Mutations in a nanobody directed at ribosomal silencing factor RsfS

The nanobody covered a surface of ribosomal silencing factor RsfS made up of β-strands bearing a glutamate and a tryptophan, a helical stretch rich in aromatic and aliphatic side chains, and neighbouring loops. All structures and binding outcomes were computed, and none was checked by experiment.

Target sequence: MQERIERIIKILDAKKAEAIEAIDMSGREYIAKCVIIATTMGERHAYSLTDDLKEGLKDEGEQFLGIESSGDWVVIDLGDILIHLMSAQYRAKYNIEEFLSKLKEVKA

Starting nanobody: QLQLVESGGGLVQAGGSMRLSCAASGTAIFIYMGWHRQAPGKQRELVAKIVVTGPEYDDSVKGRFTISRDNTKNTVYLQMNSLKVEDTAVYYCAASFGPGPGLAYWGQGTQVTVSS

A model of the two together, with the target as the first chain:
Amino acid sequence: MQERIERIIKILDAKKAEAIEAIDMSGREYIAKCVIIATTMGERHAYSLTDDLKEGLKDEGEQFLGIESSGDWVVIDLGDILIHLMSAQYRAKYNIEEFLSKLKEVKA
Amino acid sequence: QLQLVESGGGLVQAGGSMRLSCAASGTAIFIYMGWHRQAPGKQRELVAKIVVTGPEYDDSVKGRFTISRDNTKNTVYLQMNSLKVEDTAVYYCAASFGPGPGLAYWGQGTQVTVSS
Repeated sequence: MQERIERIIKILDAKKAEAIEAIDMSGREYIAKCVIIATTMGERHAYSLTDDLKEGLKDEGEQFLGIESSGDWVVIDLGDILIHLMSAQYRAKYNIEEFLSKLKEVKA
Repeated sequence: QLQLVESGGGLVQAGGSMRLSCAASGTAIFIYMGWHRQAPGKQRELVAKIVVTGPEYDDSVKGRFTISRDNTKNTVYLQMNSLKVEDTAVYYCAASFGPGPGLAYWGQGTQVTVSS
């Protein structure tokens, strides 16, 4: 898990994504064990990053279960990892980090 | 298995009201929750959605329908008022961890029939 997260972050960082966060969801009942969120310069950059992730991860055994975009927001489903690529404007508008932080903990 | 179960459909007279519910199994909280409908011989279409917190509606239902969610019950609701015969359709609940229905889990559907 940690090596996979680091590999994803390295690809995103090398391709100029910003404010990259990896959120540990393993203590929560959630579909993914990790959520990675990165800020993009806009829709074209998000699509370019998506292509870079596909290319950089295809030989590492990752399965791209699905990709969905809506404007400046792309979500990539790797099963146990979800990647959100968002413009600064979309990231501020939806505030996914705060939304996830309010989710109920399994043991709390 | 993650499942979505709709309830609350049925027969109603035009001008009437009906409330649909969709409960998701488990405690997984979705970014997208929405209601779609499919009338006979037509494509499935969006009715209303919530992306994180903000509701959005198809123009044909604005002012008549209200979508809401209760994260403590992992449930999304559709309150339908001032129903019209053209609202007759199978209503489907959709939920996803992305911004739209493209990666959604779907319910089995509930029939809403509006009689004149």

Residues were numbered sequentially along each chain, not by an antibody scheme. Initially, the binder's CDR1 and CDR2 lay mainly against target Trp73, Tyr94 and Phe99, while CDR3 reached from target Tyr30 to the strand carrying Glu68. Each variant was made from the best design so far and compared with it, and mutations were carried forward only where stated.

The first variant was Ile31Leu/Phe97Tyr. Binder Ile31 in CDR1 had touched target Trp73, Ile96 and Phe99, and binder Phe97 in CDR3 had touched target Tyr30, Ile31 and Leu82. Predicted binding was about the same. The leucine kept only target Phe99 and the tyrosine lost Tyr30, so the reduced packing carried no evident cost in this combination.

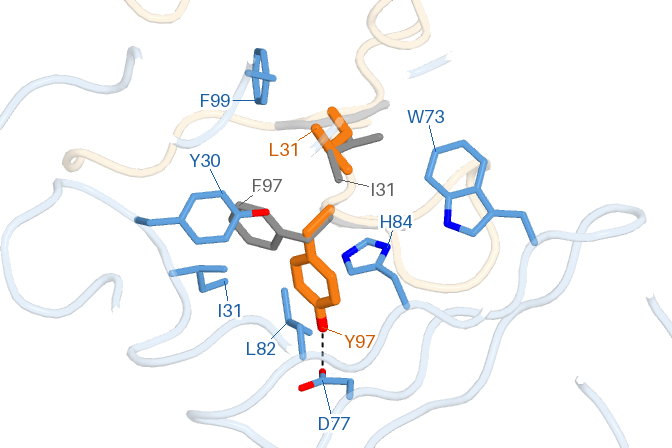
Ile31Leu/Phe97Tyr near target Tyr30, Trp73, Leu82 and Phe99, with old side chains gray, new ones orange and target residues blue. In every panel, a dashed line is a polar contact in that particular model; only those that persist from model to model count as bonds in the text.

Pro99Leu replaced a CDR3 proline that rested against target Glu68, Ser70, Trp73 and Val75. It was predicted to impair binding. The nanobody could no longer be placed reliably, possibly because a branched chain fitted the strand surface beside Trp73 less well than a ring.

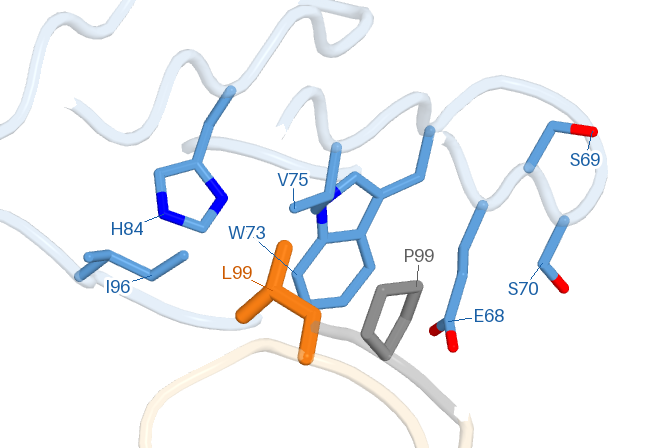
Pro99Leu with target Glu68, Ser70, Trp73 and Val75.

Ile31Leu/Gly98Arg changed the isoleucine lying on target Trp73, Ile96 and Phe99, along with a CDR3 glycine that grazed target Glu68 and Val75. This variant was predicted to bind worse, and its position on the target was uncertain. Arginine may have crowded the loop, although the two mutations were not separated.

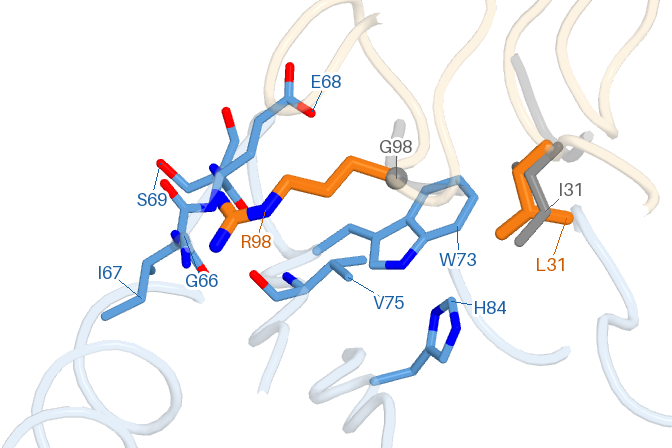
Ile31Leu/Gly98Arg laid onto the earlier design's pose, near target Glu68, Trp73 and Val75.

Phe97Met removed the binder's aromatic ring from target Tyr30, Ile31 and Leu82. The mutation was predicted to be tolerated, without a gain. Methionine reached the same residues, suggesting that this patch needed hydrophobic bulk more than aromaticity.

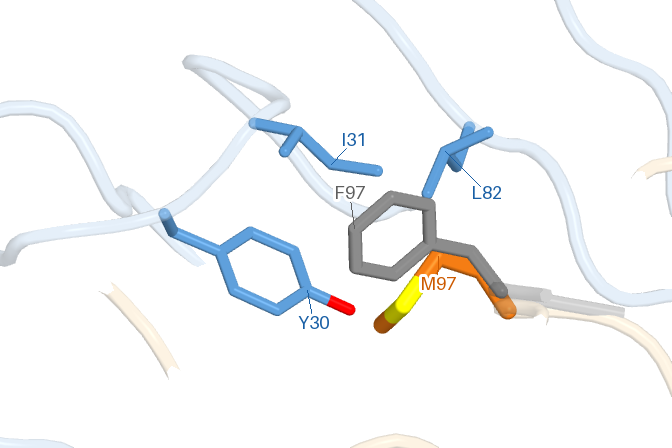
Phe97Met with target Tyr30, Ile31 and Leu82.

In CDR1, Thr27Ser altered a residue that lay against target Glu29 and hydrogen-bonded to it. Predicted binding hardly changed. Serine made only a glancing contact with the glutamate, so the original bond probably contributed little.

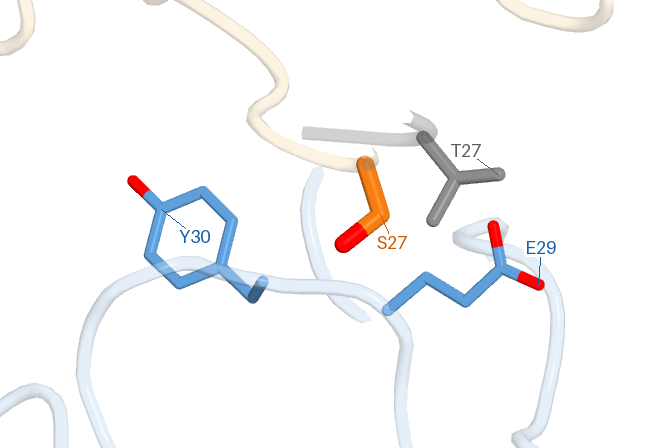
Thr27Ser beside target Glu29 and Tyr30.

Pro99Arg put a positive charge where the binder's proline had met target Glu68, Ser70, Trp73 and Val75. The substitution was predicted to be damaging. No dependable binding arrangement emerged, and any attraction to Glu68 apparently failed to make up for the ring's packing.

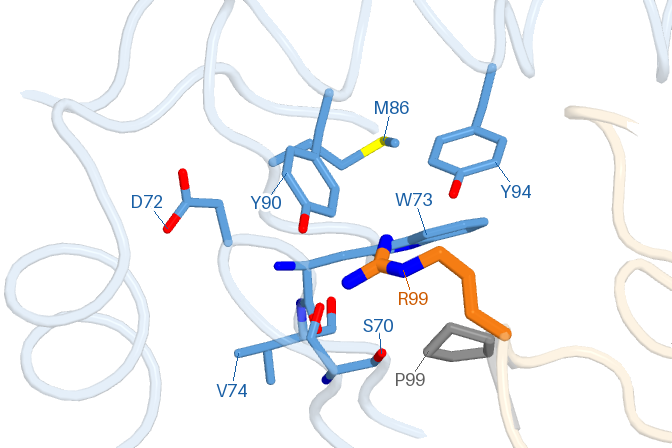
Pro99Arg laid onto the earlier design's pose, near target Ser70, Asp72 and Trp73.

Ile29Ser exchanged a CDR1 side chain touching target Phe99 and Leu103 for a small polar one. It was predicted to improve binding and was carried forward. Serine retained only the contact with target Leu103, which did not explain the gain; a smaller or more polar residue may simply have suited the loop.

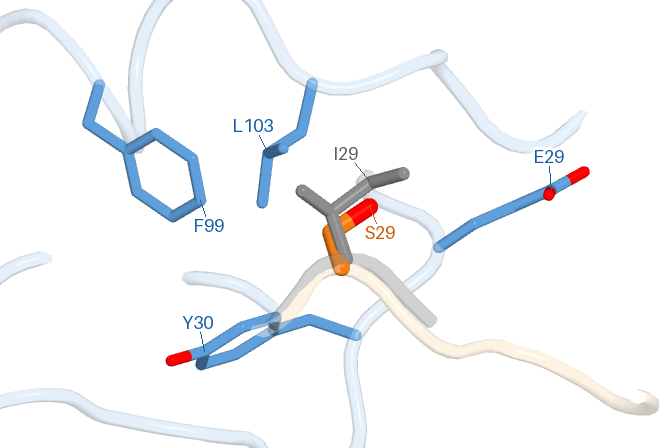
Ile29Ser with target Glu29, Tyr30, Phe99 and Leu103.

Gly102Thr added a side chain to a CDR3 residue that formed a backbone hydrogen bond with target Glu68. The variant was predicted to bind about as well as the best design so far. Threonine preserved the bond and also leaned on the glutamate, but this extra contact seemed to add little.

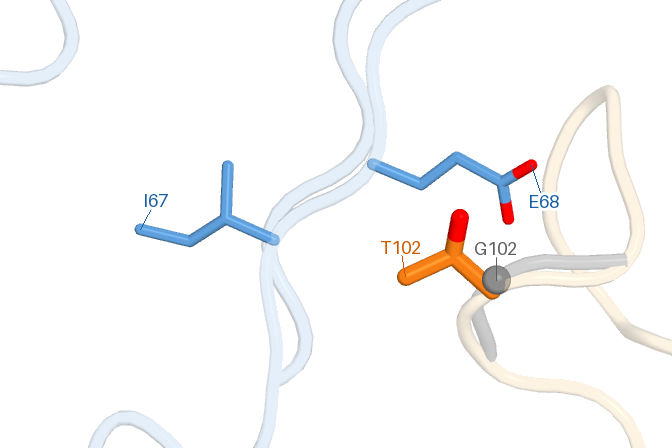
Gly102Thr beside target Ile67 and Glu68.

Pro99Lys/Leu103Val altered CDR3, where the proline had covered target Glu68, Ser70, Trp73 and Val75, and the leucine had lain along target Gly66, Ile67 and Glu68. The pair was predicted to impair binding severely. No trustworthy placement was found. Losing the ring and shortening the leucine could both have loosened the hold on the strands, but their shares were unresolved.

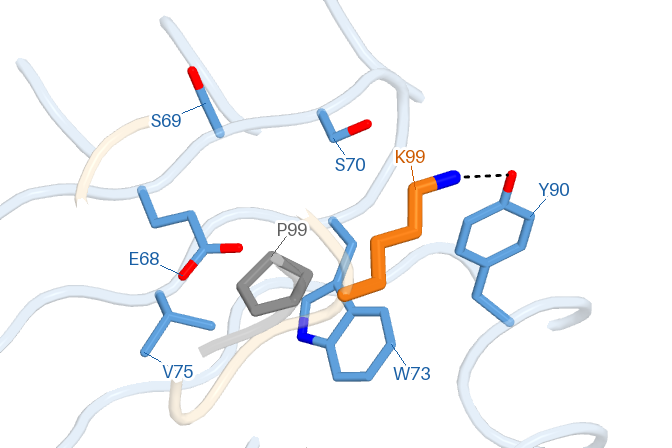
Pro99Lys with target Glu68, Ser70, Trp73 and Val75.

In Ile31Leu/Thr53Gly, the binder's isoleucine had been touching target Trp73 and Phe99, whereas the CDR2 threonine had no consistent contact. Binding was predicted to be worse. Leucine again lost Trp73, and the glycine only brushed target Tyr94. Either the lost packing or a more flexible CDR2 could have been responsible.

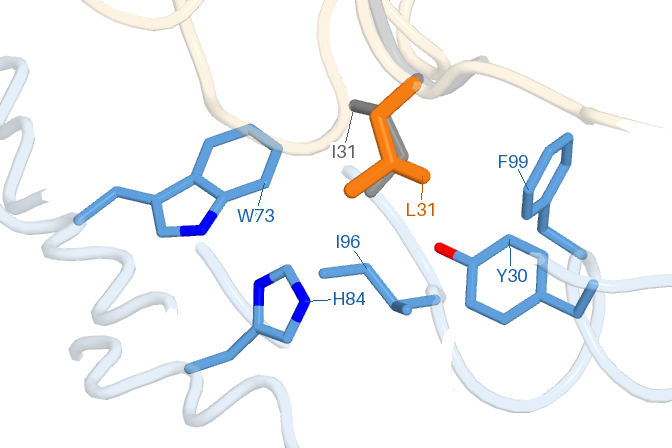
Ile31Leu among target Trp73, His84, Ile96 and Phe99.

Phe30Leu changed a CDR1 residue in only marginal contact with target Phe99. This mutation was predicted to be damaging. Leucine was equally peripheral, but binder Ser29 lost its contact with target Leu103, and binder Phe97 parted from target Tyr30. The ring at position 30 may therefore have braced the binding loops.

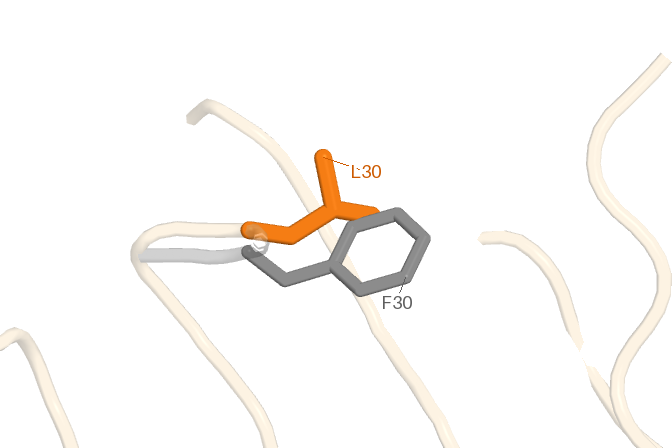
Phe30Leu, with no target residue near enough to be drawn.

Ile31Met introduced a longer, unbranched side chain where the binder met target Trp73 and Phe99. The variant was predicted to bind worse, even though methionine kept those contacts and added target His84 and Ile96. The contacts did not account for this result, though the more rigid isoleucine may have fitted at a lower cost.

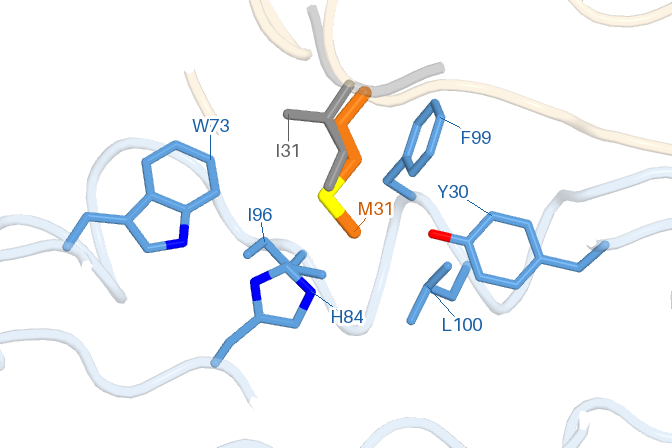
Ile31Met among target Trp73, His84, Ile96 and Phe99.

Gly98Thr enlarged a CDR3 residue that just reached target Val75. It was predicted to impair binding. Threonine pressed against target Glu68, Ser70, Trp73 and Val75, and the nanobody shifted. Binder Thr53 gained target Tyr94, binder Phe97 gained Val75, and binder Ser96 hydrogen-bonded to Glu68. However, binder Val51 left Trp73 and Tyr94, and binder Pro99 left Glu68. A side chain here seemed to displace a more favorable arrangement.

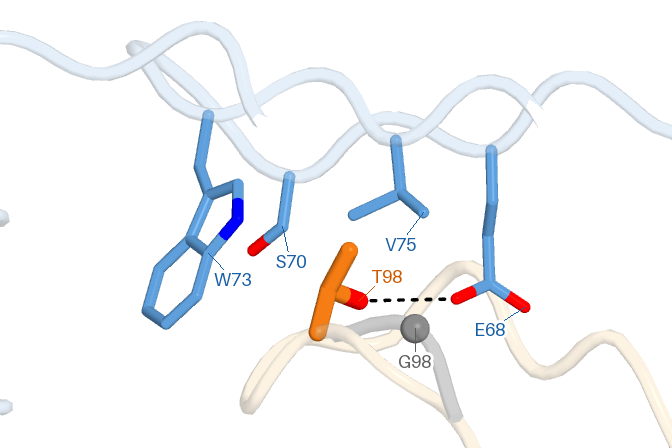
Gly98Thr with target Glu68, Ser70, Trp73 and Val75.

Gly54Asn/Gly102Thr replaced a CDR2 glycine that lacked a stable contact and the CDR3 glycine with a backbone hydrogen bond to target Glu68. The combination was predicted to be advantageous, and both mutations were kept. Asparagine settled against target Tyr94, while threonine retained the backbone bond and added packing and a further hydrogen bond to Glu68. Binder Ile31 also reached target His84. Since Gly102Thr alone had been neutral, the gain probably required Asn54, by itself or together with the threonine.

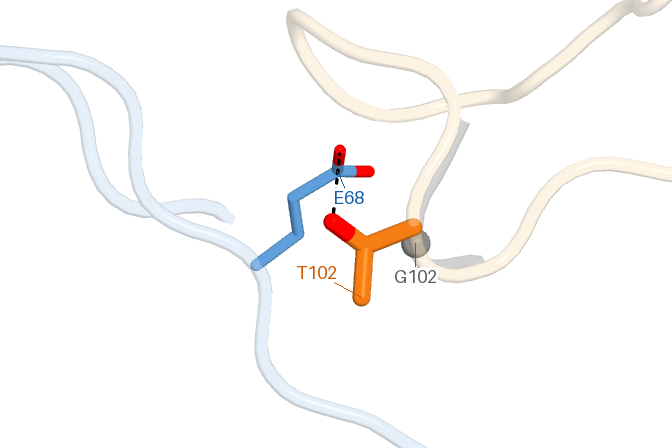
Gly102Thr beside target Glu68.

Pro99Phe placed an aromatic ring where the binder's proline lay on target Glu68, Ser70, Trp73 and Val75. This variant was predicted to bind far better and became the best design so far. Phenylalanine kept those contacts, extended to target Ser69 and formed a backbone hydrogen bond with Glu68, although binder Ile31 lost target His84. Replacing proline frees a backbone NH, but leucine and arginine had offered that too, so the fit of a broad, flat ring beside Trp73 was the likelier distinction.

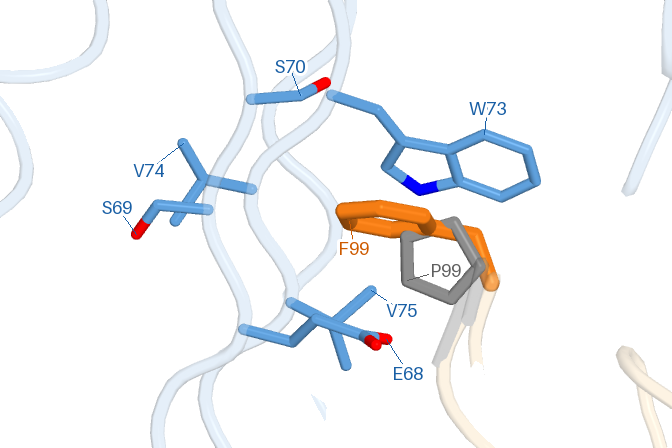
Pro99Phe with target Glu68, Ser69, Ser70, Trp73 and Val75.

Pro101Gly exchanged another CDR3 proline, one that only skimmed target Glu68. The change was predicted to be damaging. Glycine formed its own backbone hydrogen bond with Glu68, but binder Thr102 lost its hydrogen bonds and packing there. The proline had probably held the loop in a shape that presented its neighbour to the glutamate.

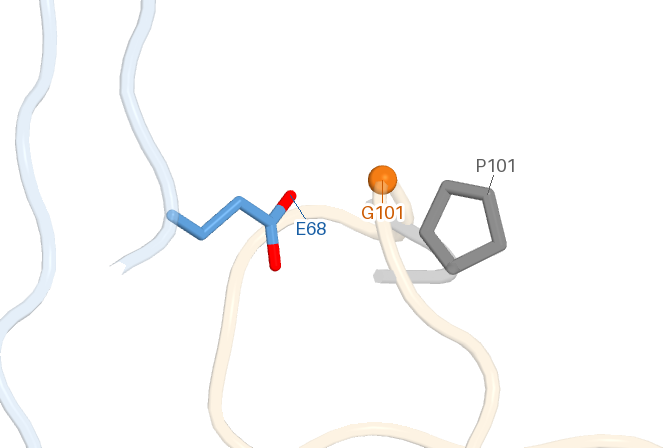
Pro101Gly beside target Glu68.

Phe99Trp enlarged the binder residue that covered target Glu68, Ser69, Ser70, Trp73 and Val75. It was predicted to be tolerated, with binding essentially unchanged. Tryptophan kept the backbone bond to Glu68 and added hydrogen bonds to the main chain of target Glu68 and Trp73, but lost Val75. These changes may have offset each other.

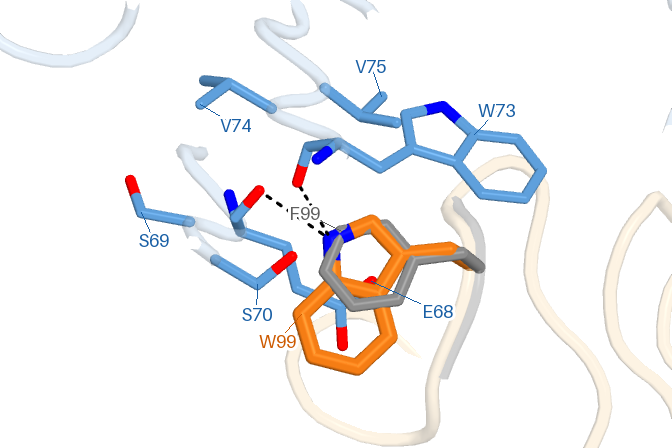
Phe99Trp with target Glu68, Ser69, Ser70, Trp73 and Val75.

The best design overall carried Ile29Ser/Gly54Asn/Pro99Phe/Gly102Thr. It was predicted to bind far better than the starting nanobody, and its interface was modelled with confidence.

Final nanobody: QLQLVESGGGLVQAGGSMRLSCAASGTASFIYMGWHRQAPGKQRELVAKIVVTNPEYDDSVKGRFTISRDNTKNTVYLQMNSLKVEDTAVYYCAASFGFGPTLAYWGQGTQVTVSS

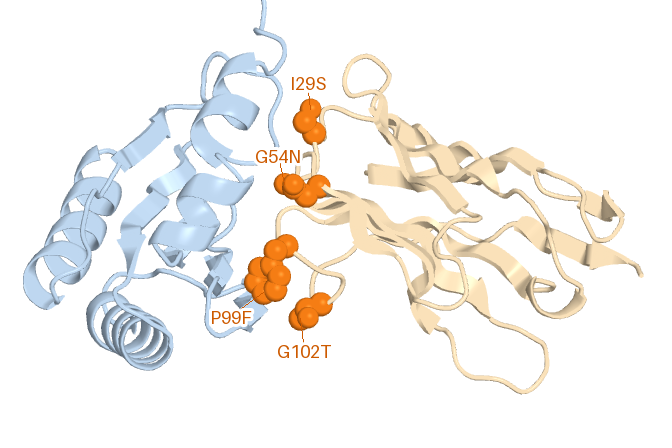
The final complex, with the target pale blue, the binder pale orange and the side chains that differ from the start as orange spheres.

Taken together, the predictions favored a CDR3 that laid an aromatic side chain, phenylalanine or tryptophan at binder position 99, on the target strands around Ser70 and Trp73, while binder residues 99, 100 and 102 hydrogen-bonded to target Glu68. Binder position 97 accepted phenylalanine or methionine against target Tyr30 and Ile31. Toward the helical side, the preferred design kept isoleucine at binder position 31 against target Trp73, Ile96 and Phe99. It covered target Tyr94 with binder Asn54, introduced alongside Thr102, and with Val51 and Val52, which were never varied. Serine was favored over isoleucine at binder position 29.

The predictions argued against leucine or a positive charge at binder position 99, added bulk at Gly98 and methionine at position 31. They also favored keeping binder Phe30 and Pro101, which scarcely met the target but appeared to position the residues that did.